A two-helix minibinder on the VapC ribonuclease, edit by edit

The target is VapC, a ribonuclease from Actinomycetes; proteins of this family are the toxin half of bacterial toxin-antitoxin pairs. Nobody has measured any of these designs at the bench: the structures, the rankings and every statement about binding are computer predictions.

Target sequence: MQYLVDTSALIRIIRGQVDPAWERVVAEGRIAICEPVLRETMTVARKREYEALQDSLLEAYPWVDVPKPTWDYVRAMGGDLAKHSMHDMFSVADYLVAAVAIHLKLTVLHNDKDFVAAAAVFPQLEQKSVMETPDPA

The starting design is a 69-residue minibinder, two helices joined by a loop.

Starting design: MRRFEFMNRFRSYLRKLIEFFLSFLSSSSDSSSDDDEEEAQRILKRLLSRLLIFLILFDDDDDDDDEEE

Computed backbone of the complex, before any changes:
Amino acid sequence: MQYLVDTSALIRIIRGQVDPAWERVVAEGRIAICEPVLRETMTVARKREYEALQDSLLEAYPWVDVPKPTWDYVRAMGGDLAKHSMHDMFSVADYLVAAVAIHLKLTVLHNDKDFVAAAAVFPQLEQKSVMETPDPA
Amino acid sequence: MRRFEFMNRFRSYLRKLIEFFLSFLSSSSDSSSDDDEEEAQRILKRLLSRLLIFLILFDDDDDDDDEEE
């Protein structure tokens, strides 16, 4: 497990709008999801497909819990972003994805320039755009 | 028959087929003791689940989207 995927990148992967090399990365279980991402992704589900979509996402992607210490990271991140007038940039889900990734030393996989901007403030935040090619094995 | 309706029935058939193979793989992996076999089965389950996700989200793209009004 190498990546924690943000909803913006997950949607691109699902739609097949990424470099084919990512298909192997997903198949090898190197891209994980967490609850905030699952919650955002599930908002697109029709009610009759809700359970099937959720079960399939949980089967397709390794799971990462949001550990309790993550909330301390979120508070600190909010304060640091505020020093740069960027405190309205992240949603709650963005905060949680970034904080979990920092805590577990995962790279945030995204299609959202907000993560690029945040990484300039938080060097501990590793991030990669899903629109790039995967790192070599 | 409209092309749209034919494609929707085909997608429904594919979805049921994928769900069948996923159920089969889950039963087989429960009995496997070989680590390489378990890894191959996990990879295959991830691939089939991703295809199922695609079919769920874009199944009946025109019909389901139209029906949500």
């Amino acid at each position: 497990m190498q990546y924690l995927v943000d909803t913006s990148a997950l949607i691109r992967i699902i739609r097949g709008q990424v470099d084919p090399a990512w298909e192997r990365v997903v198949a090898e279980g190197r891209i994980a999801i967490c609850e905030p991402v699952l919650r955002e992704t599930m908002t697109v589900a029709r009610k009759r497909e809700y359970e099937a979509l959720q079960d399939s996402l949980l089967e397709a992607y390794p799971w990462v819990d949001v550990p309790k210490p993550t909330w301390d990271y979120v508070r600190a991140m909010g304060g640091d972003l505020a020093k740069h007038s960027m405190h309205d940039m992240f949603s709650v889900a963005d905060y949680l994805v970034a904080a979990v990734a920092i805590h577990l030393k995962l790279t945030v996989l995204h299609n959202d320039k907000d993560f690029v901007a945040a990484a300039a403030v938080f060097p501990q935040l590793e991030q990669k755009s899903v629109m790039e090619t995967p790192d070599p094995a | 028959m409209r092309r749209f309706e034919f494609m929707n029935r085909f997608r429904s058939y594919l979805r049921k087929l994928i769900e069948f193979f996923l159920s089969f793989l889950s039963s087989s992996s429960d009995s496997s003791s070989d680590d390489d076999e378990e890894e191959a089965q996990r990879i295959l389950k991830r691939l089939l689940s991703r295809l199922l996700i695609f079919l769920i989200l874009f199944d009946d793209d025109d019909d389901d989207d139209d029906e949500e009004e």

In its modelled pose, helix 2 does most of the work. Binder I53, I56 and L57 sit among the target's I14, A52, L53, S56 and L57. Further along, I43 and L47 rest on the target's A27, S49 lies against E59 and A60, and R46 hydrogen-bonds to the backbone of A27 while covering G29 and A60. Charge pairs surround this: binder R15 with target E49, K45 with E59, and R50 with E23. This design is the first incumbent, the one each candidate must beat.

The first candidate carries R to M at position 46, S to N at position 49 and F to Q at position 58. It ranks worse, and the incumbent stays. R46 and S49 both touch the target in the incumbent, while F58 has no steady contact. The model cannot place the edited binder reliably, so its new contacts can't be read. One likely factor is that methionine cannot replace arginine's charge or its hydrogen bond to A27.

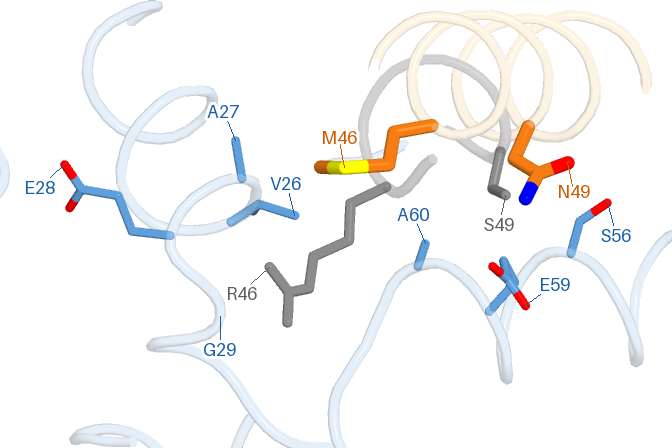
R46M and S49N on the binder, near target residues A27, G29, E59 and A60, with the old side chains in gray, the new ones in orange and the target in blue. Throughout, dashed lines are the polar contacts of just the one model drawn; the description keeps to bonds found in a majority of the models.

Next come L to V at position 52, I to V at position 56 and E to W at position 68. The modelled interaction gets weaker, so the incumbent is kept. I56 fills space against target E49, A52 and L53, L52 only grazes S56, and E68 touches nothing steadily. The new pose is unreliable. Valine is smaller than isoleucine or leucine, so lost packing may contribute, but the three edits can't be separated.

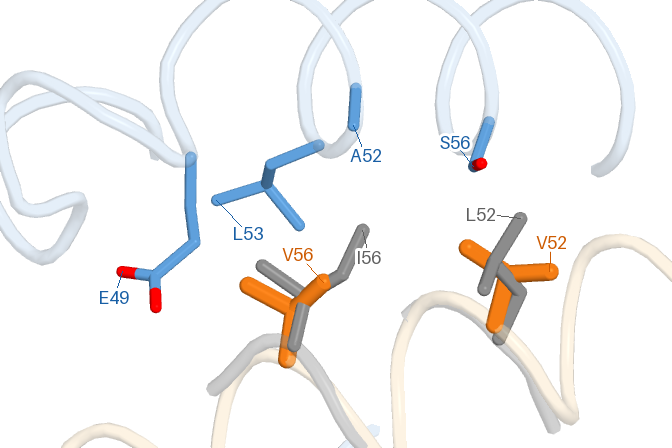
L52V and I56V beside target residues E49, A52, L53 and S56.

Another candidate takes L to E at position 52, F to I at position 54 and L to D at position 57. It is expected to be a weaker binder and is set aside. L57 had been packed against target I14 and L53, with L52 and F54 making only marginal contact. No trustworthy pose emerges. The probable trouble is placing acidic groups, especially D57, where the target offers greasy side chains.

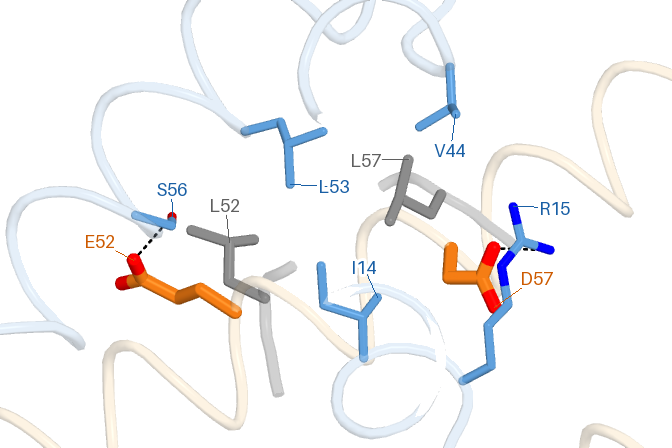
L52E and L57D near target residues I14, R15, L53 and S56.

Here the edits are R to M at position 46, I to M at position 56 and F to P at position 58. The candidate ranks lower, leaving the incumbent in place. Two contact residues change at once: R46, with its hydrogen bond to A27's backbone, and I56, with its packing on A52 and L53. The predicted pose is too uncertain to show what replaces them. Proline also tends to disrupt helices, so position 58 may share the blame.

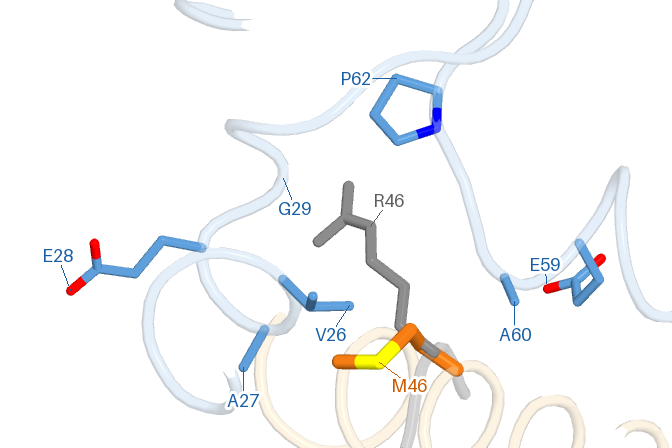
R46M beside target residues A27, G29, E59 and A60.

The following candidate pairs F to I at position 20 with S to A at position 49. It ranks better and becomes the incumbent. I20 now rests on target E23 and R24, where F20 had no steady contact, and A49 keeps E59 and A60 while adding S56. Elsewhere, Y13 gains a hydrogen bond to E23, though R15 loses its salt bridge with E49. Small, nonpolar alanine seems to suit this close-packed spot, but the two edits share the credit.

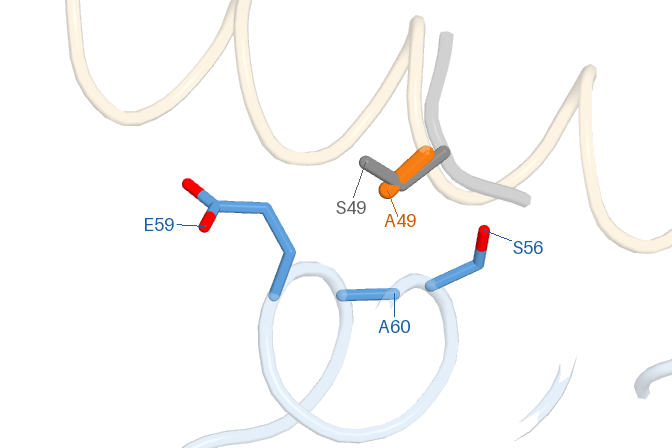
S49A beside target residues S56, E59 and A60.

On this new incumbent, A becomes F at position 49 and D becomes E at position 60. The result is about level, and the incumbent stays. F49 touches the same S56, E59 and A60 as alanine did, so the added bulk brings no new partner. E60 reaches target R46, its opposite charge, but Y13 gives up its hydrogen bond to E23 and F58 its packing on R15. Gains and losses may roughly cancel.

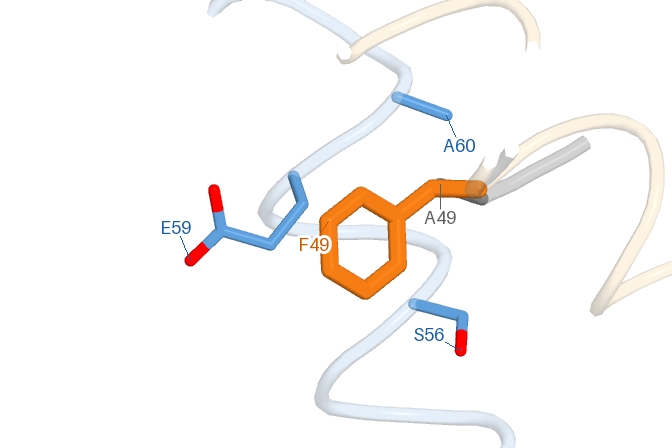
A49F beside target residues S56, E59 and A60.

Now Y changes to N at position 13, R to D at position 46 and F to E at position 58. This candidate ranks far worse and is dropped. In the incumbent, Y13 bonds to target E23, R46 holds the backbone of A27 and packs on G29 and A60, and F58 lies on R15. The edited pose is not dependable. Reversing the charge at position 46, with acidic E28 and E59 nearby, is a plausible contributor.

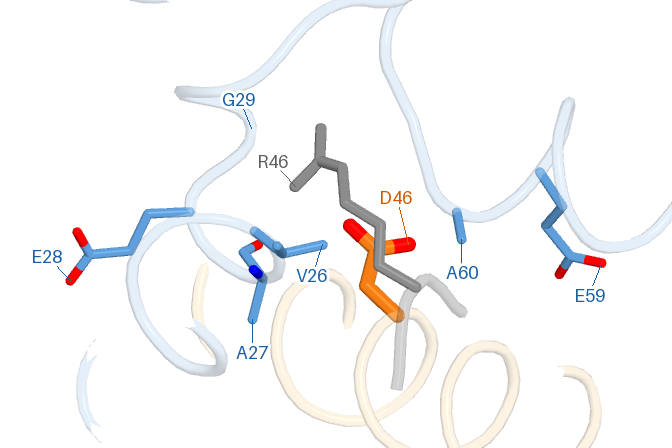
R46D near target residues A27, E28, G29, E59 and A60.

The next set is L to F at position 17, S to D at position 23 and L to V at position 57. It is predicted to strengthen binding and takes over as incumbent. F17 packs on target E23 where L17 only brushed it, D23 turns a hydrogen bond with R24 into a salt bridge, and V57 covers R15 as well as I14. The clearest chemical gain is the opposite-charge pair at R24, though no single edit is isolated.

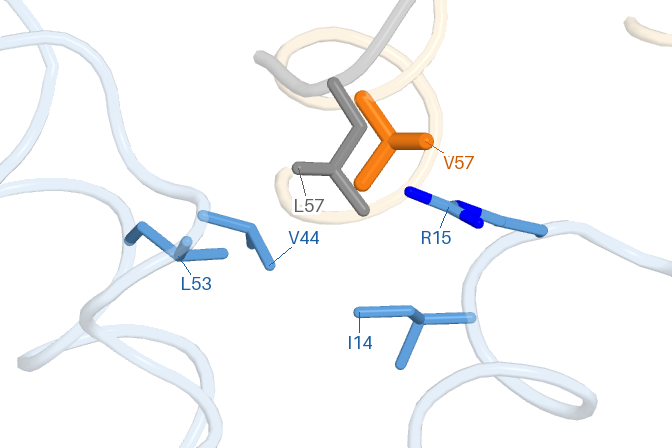
L57V beside target residues I14, R15 and L53.

This candidate has A to Q at position 49, F to Q at position 58 and D to E at position 60. It ranks worse, so the incumbent holds. Q49 keeps alanine's neighbours and even adds a hydrogen bond to S56, but Q58 and E60 barely touch their former partners, R15 and R46. The whole pose shifts, and F17 and I20 come away from E23. The new hydrogen bond does not appear to repay those losses.

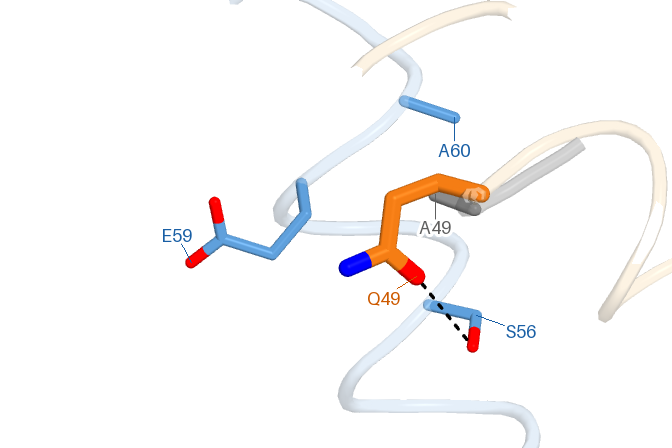
A49Q beside target residues S56, E59 and A60.

Then K goes to R at position 16, L to R at position 52 and D to K at position 60. The ranking hardly moves, and the incumbent is retained. The contacts look richer: R16 reaches E23 as well as P20, R52 forms a salt bridge with E59, and K60 hydrogen-bonds to the backbone of V44, replacing an aspartate that sat near like-charged E49. Why this brings no overall gain, the contacts don't say.

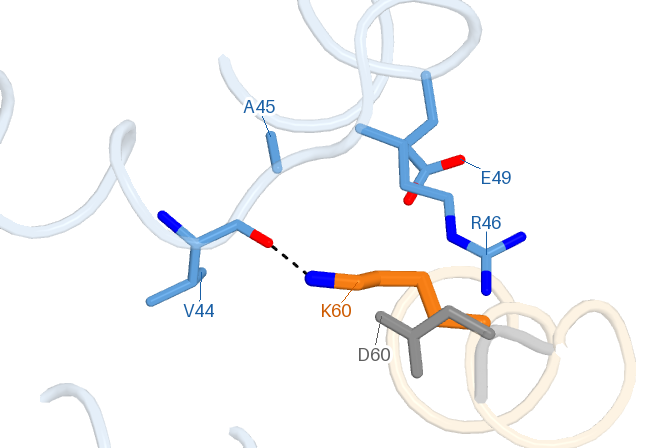
D60K near target residues V44, A45, R46 and E49.

A two-edit candidate follows, R to M at position 50 and F to V at position 58. It comes out roughly even, so nothing is carried forward. R50 had a salt bridge with E23 and a hydrogen bond to the backbone of I13; M50 trades these for packing on E23, V26 and A27. V58 loses steady contact with R15. Nonpolar contact may offset the missing charge pair.

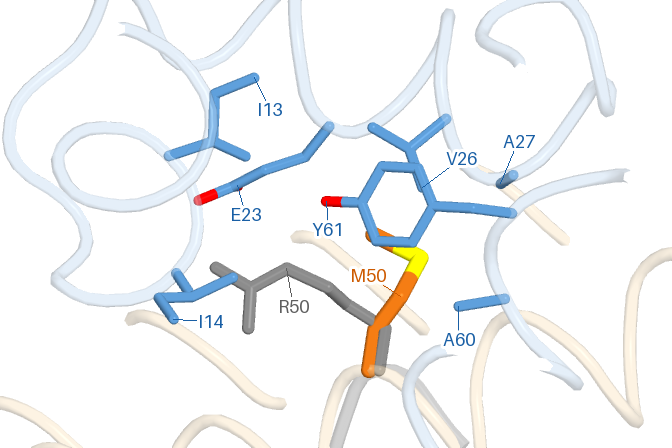
R50M among target residues I13, I14, E23, V26 and A27.

The edits this time are I to V at position 20, E to A at position 39 and L to N at position 52. The candidate is expected to be a weaker binder, and the incumbent remains. V20 keeps R24 but loses E23, a fitting result for a shorter side chain. N52 gains a hydrogen bond to S56, position 39 is away from the target before and after, and K16 and D60 lose their contacts with P20 and R46.

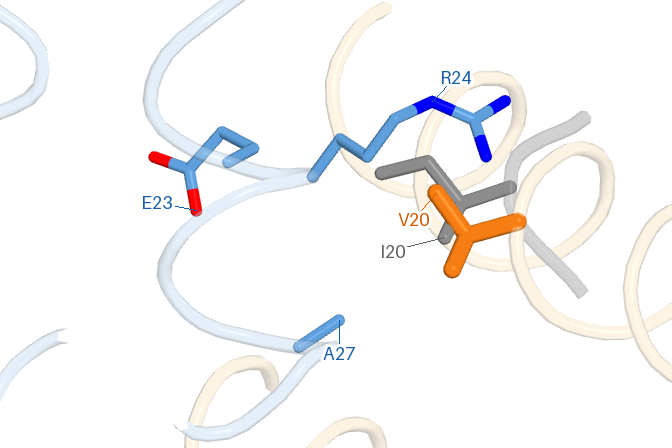
I20V beside target residues E23, R24 and A27.

Next, K becomes R at position 16, R becomes M at position 50 and D becomes K at position 60. This one ranks better and is the new incumbent. R16 forms a salt bridge with E23, the residue that R50 gives up, while M50 packs on E23, V26 and A27. K60 hydrogen-bonds to V44's backbone and removes a negative charge from beside E49. The set may work by moving the charge pair to helix 1 and easing repulsion, but its parts are not separated.

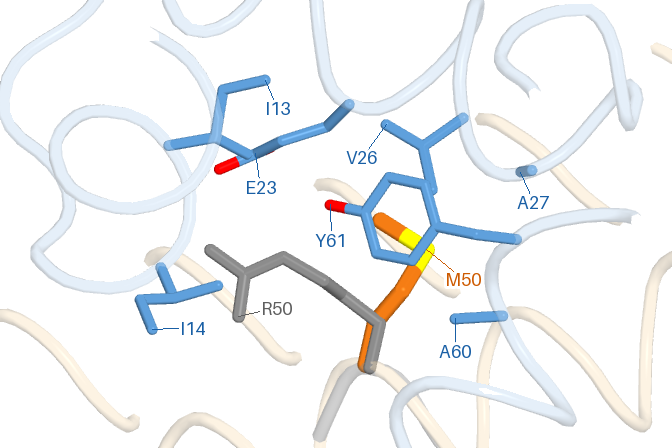
R50M among target residues I13, I14, E23, V26 and A27.

With that design as the base, Y changes to M at position 13, I to T at position 18 and D to L at position 34. The candidate ranks higher and replaces the incumbent. The contacts don't explain it: M13 touches E23 less than Y13 did, and positions 18 and 34 have no steady target contact before or after. Any benefit may lie within the binder itself.

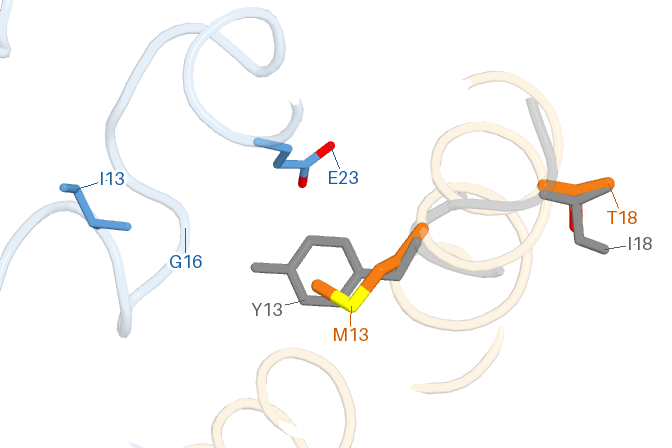
Y13M and I18T near target residues I13, G16 and E23.

Here S goes to G at position 32 and K to R at position 45. The candidate ranks about the same, and the incumbent stays. K45 had only grazed target E59; R45 packs on it and forms a salt bridge. Position 32, in the loop, stays clear of the target. An exposed charge pair may add little, since pulling charges out of water has a cost.

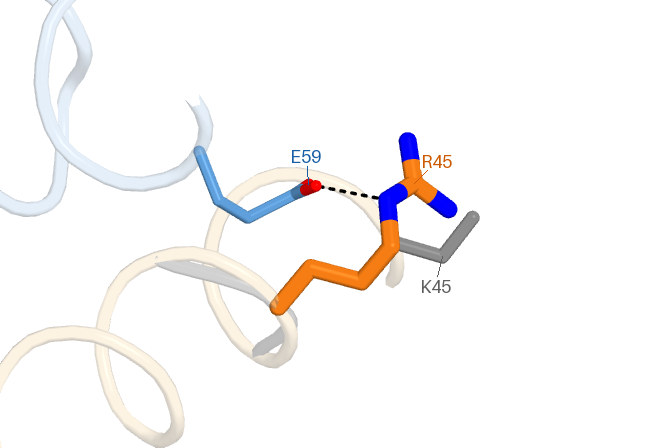
K45R beside target residue E59.

The following candidate has F to M at position 6, F to A at position 24 and F to V at position 58. There is no real change in rank, so the incumbent is kept. None of the three positions has steady target contact before or after, which fits the flat result. The only listed gain is I43 packing on E28.

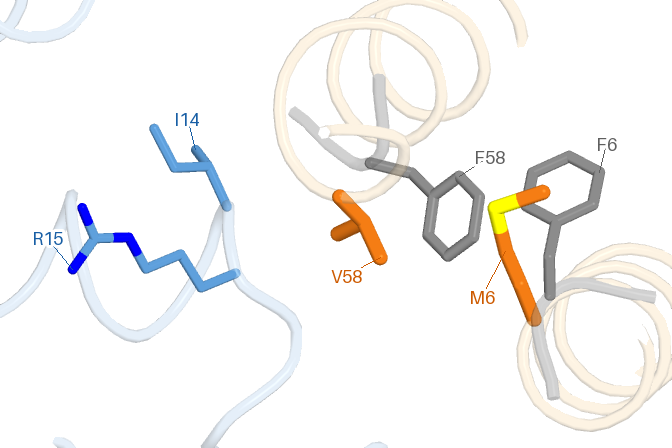
F6M and F58V, with target residues I14 and R15.

Another candidate brings R to L at position 46, L to F at position 47 and D to Q at position 63. It ranks far worse, and the incumbent stands. Binder R46 holds the backbone of A27, L47 packs on that same alanine, and D63 pairs with the target's own R46. The edited pose is unreliable. Leucine and glutamine both lack the charge they replace, a likely part of the loss.

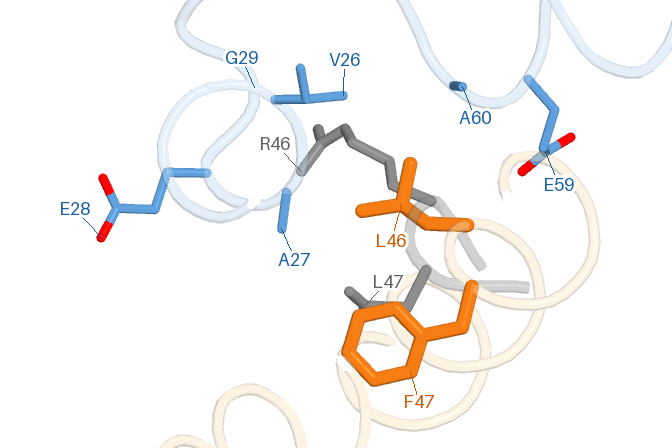
R46L and L47F near target residues A27, G29, E59 and A60.

That leaves the design with M13, T18 and L34 as the overall best. It ranks far better than the starting design, and its predicted interface is confident.

Final design: MRRFEFMNRFRSMLRRFTEIFLDFLSSSSDSSSLDDEEEAQRILKRLLAMLLIFLIVFDKDDDDDDEEE

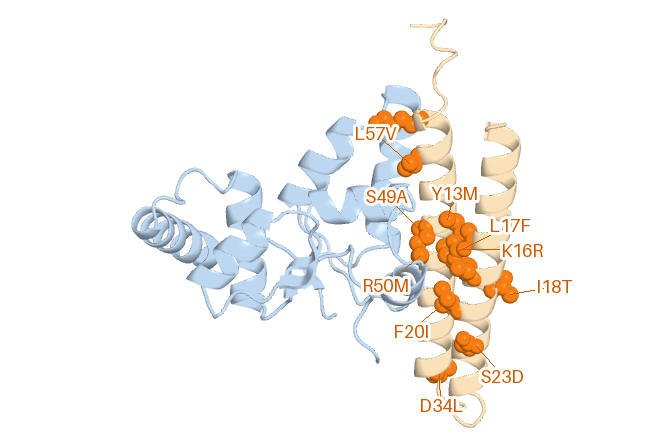
The whole final complex, with the target in pale blue, the binder in pale orange and the side chains that differ from the start as orange spheres.

What does this target want from a binder? The predictions favor a nonpolar helix 2 laid along the target's I14, A52, L53, S56 and L57. I53 and I56 sit at its center, and both replacements tried at 56, valine and methionine, came in candidates that ranked worse. Position 57 seems to want a nonpolar side chain: valine appears in a winning set, aspartate in a losing one.

Binder position 46 favors arginine, which holds A27's backbone and covers G29 and A60. Every candidate replacing it, with methionine, aspartate or leucine, ranked worse, though always alongside other edits. Position 49 favors something small: alanine came in with a gain, phenylalanine made no difference, and asparagine and glutamine came in losing sets.

Around the rim, charge should complement the target. In the final model R16 pairs with E23, D23 with R24, and D63 with the target's R46, while K60 suits the neighbourhood of E49 better on paper than an acid does. Extra charge pairs are no guarantee, as R45 and R52 showed no clear gain. At position 50, methionine packing is a workable alternative to arginine's salt bridge. I20 covers E23 and R24, and the shorter valine was part of a weaker set.

The things to avoid are acids against the greasy patch, loss of the arginine at 46, and polar swaps at 58, where glutamine and glutamate appeared only in losing sets while valine was tolerated. Most edits arrived in groups, so these are leanings rather than proven rules.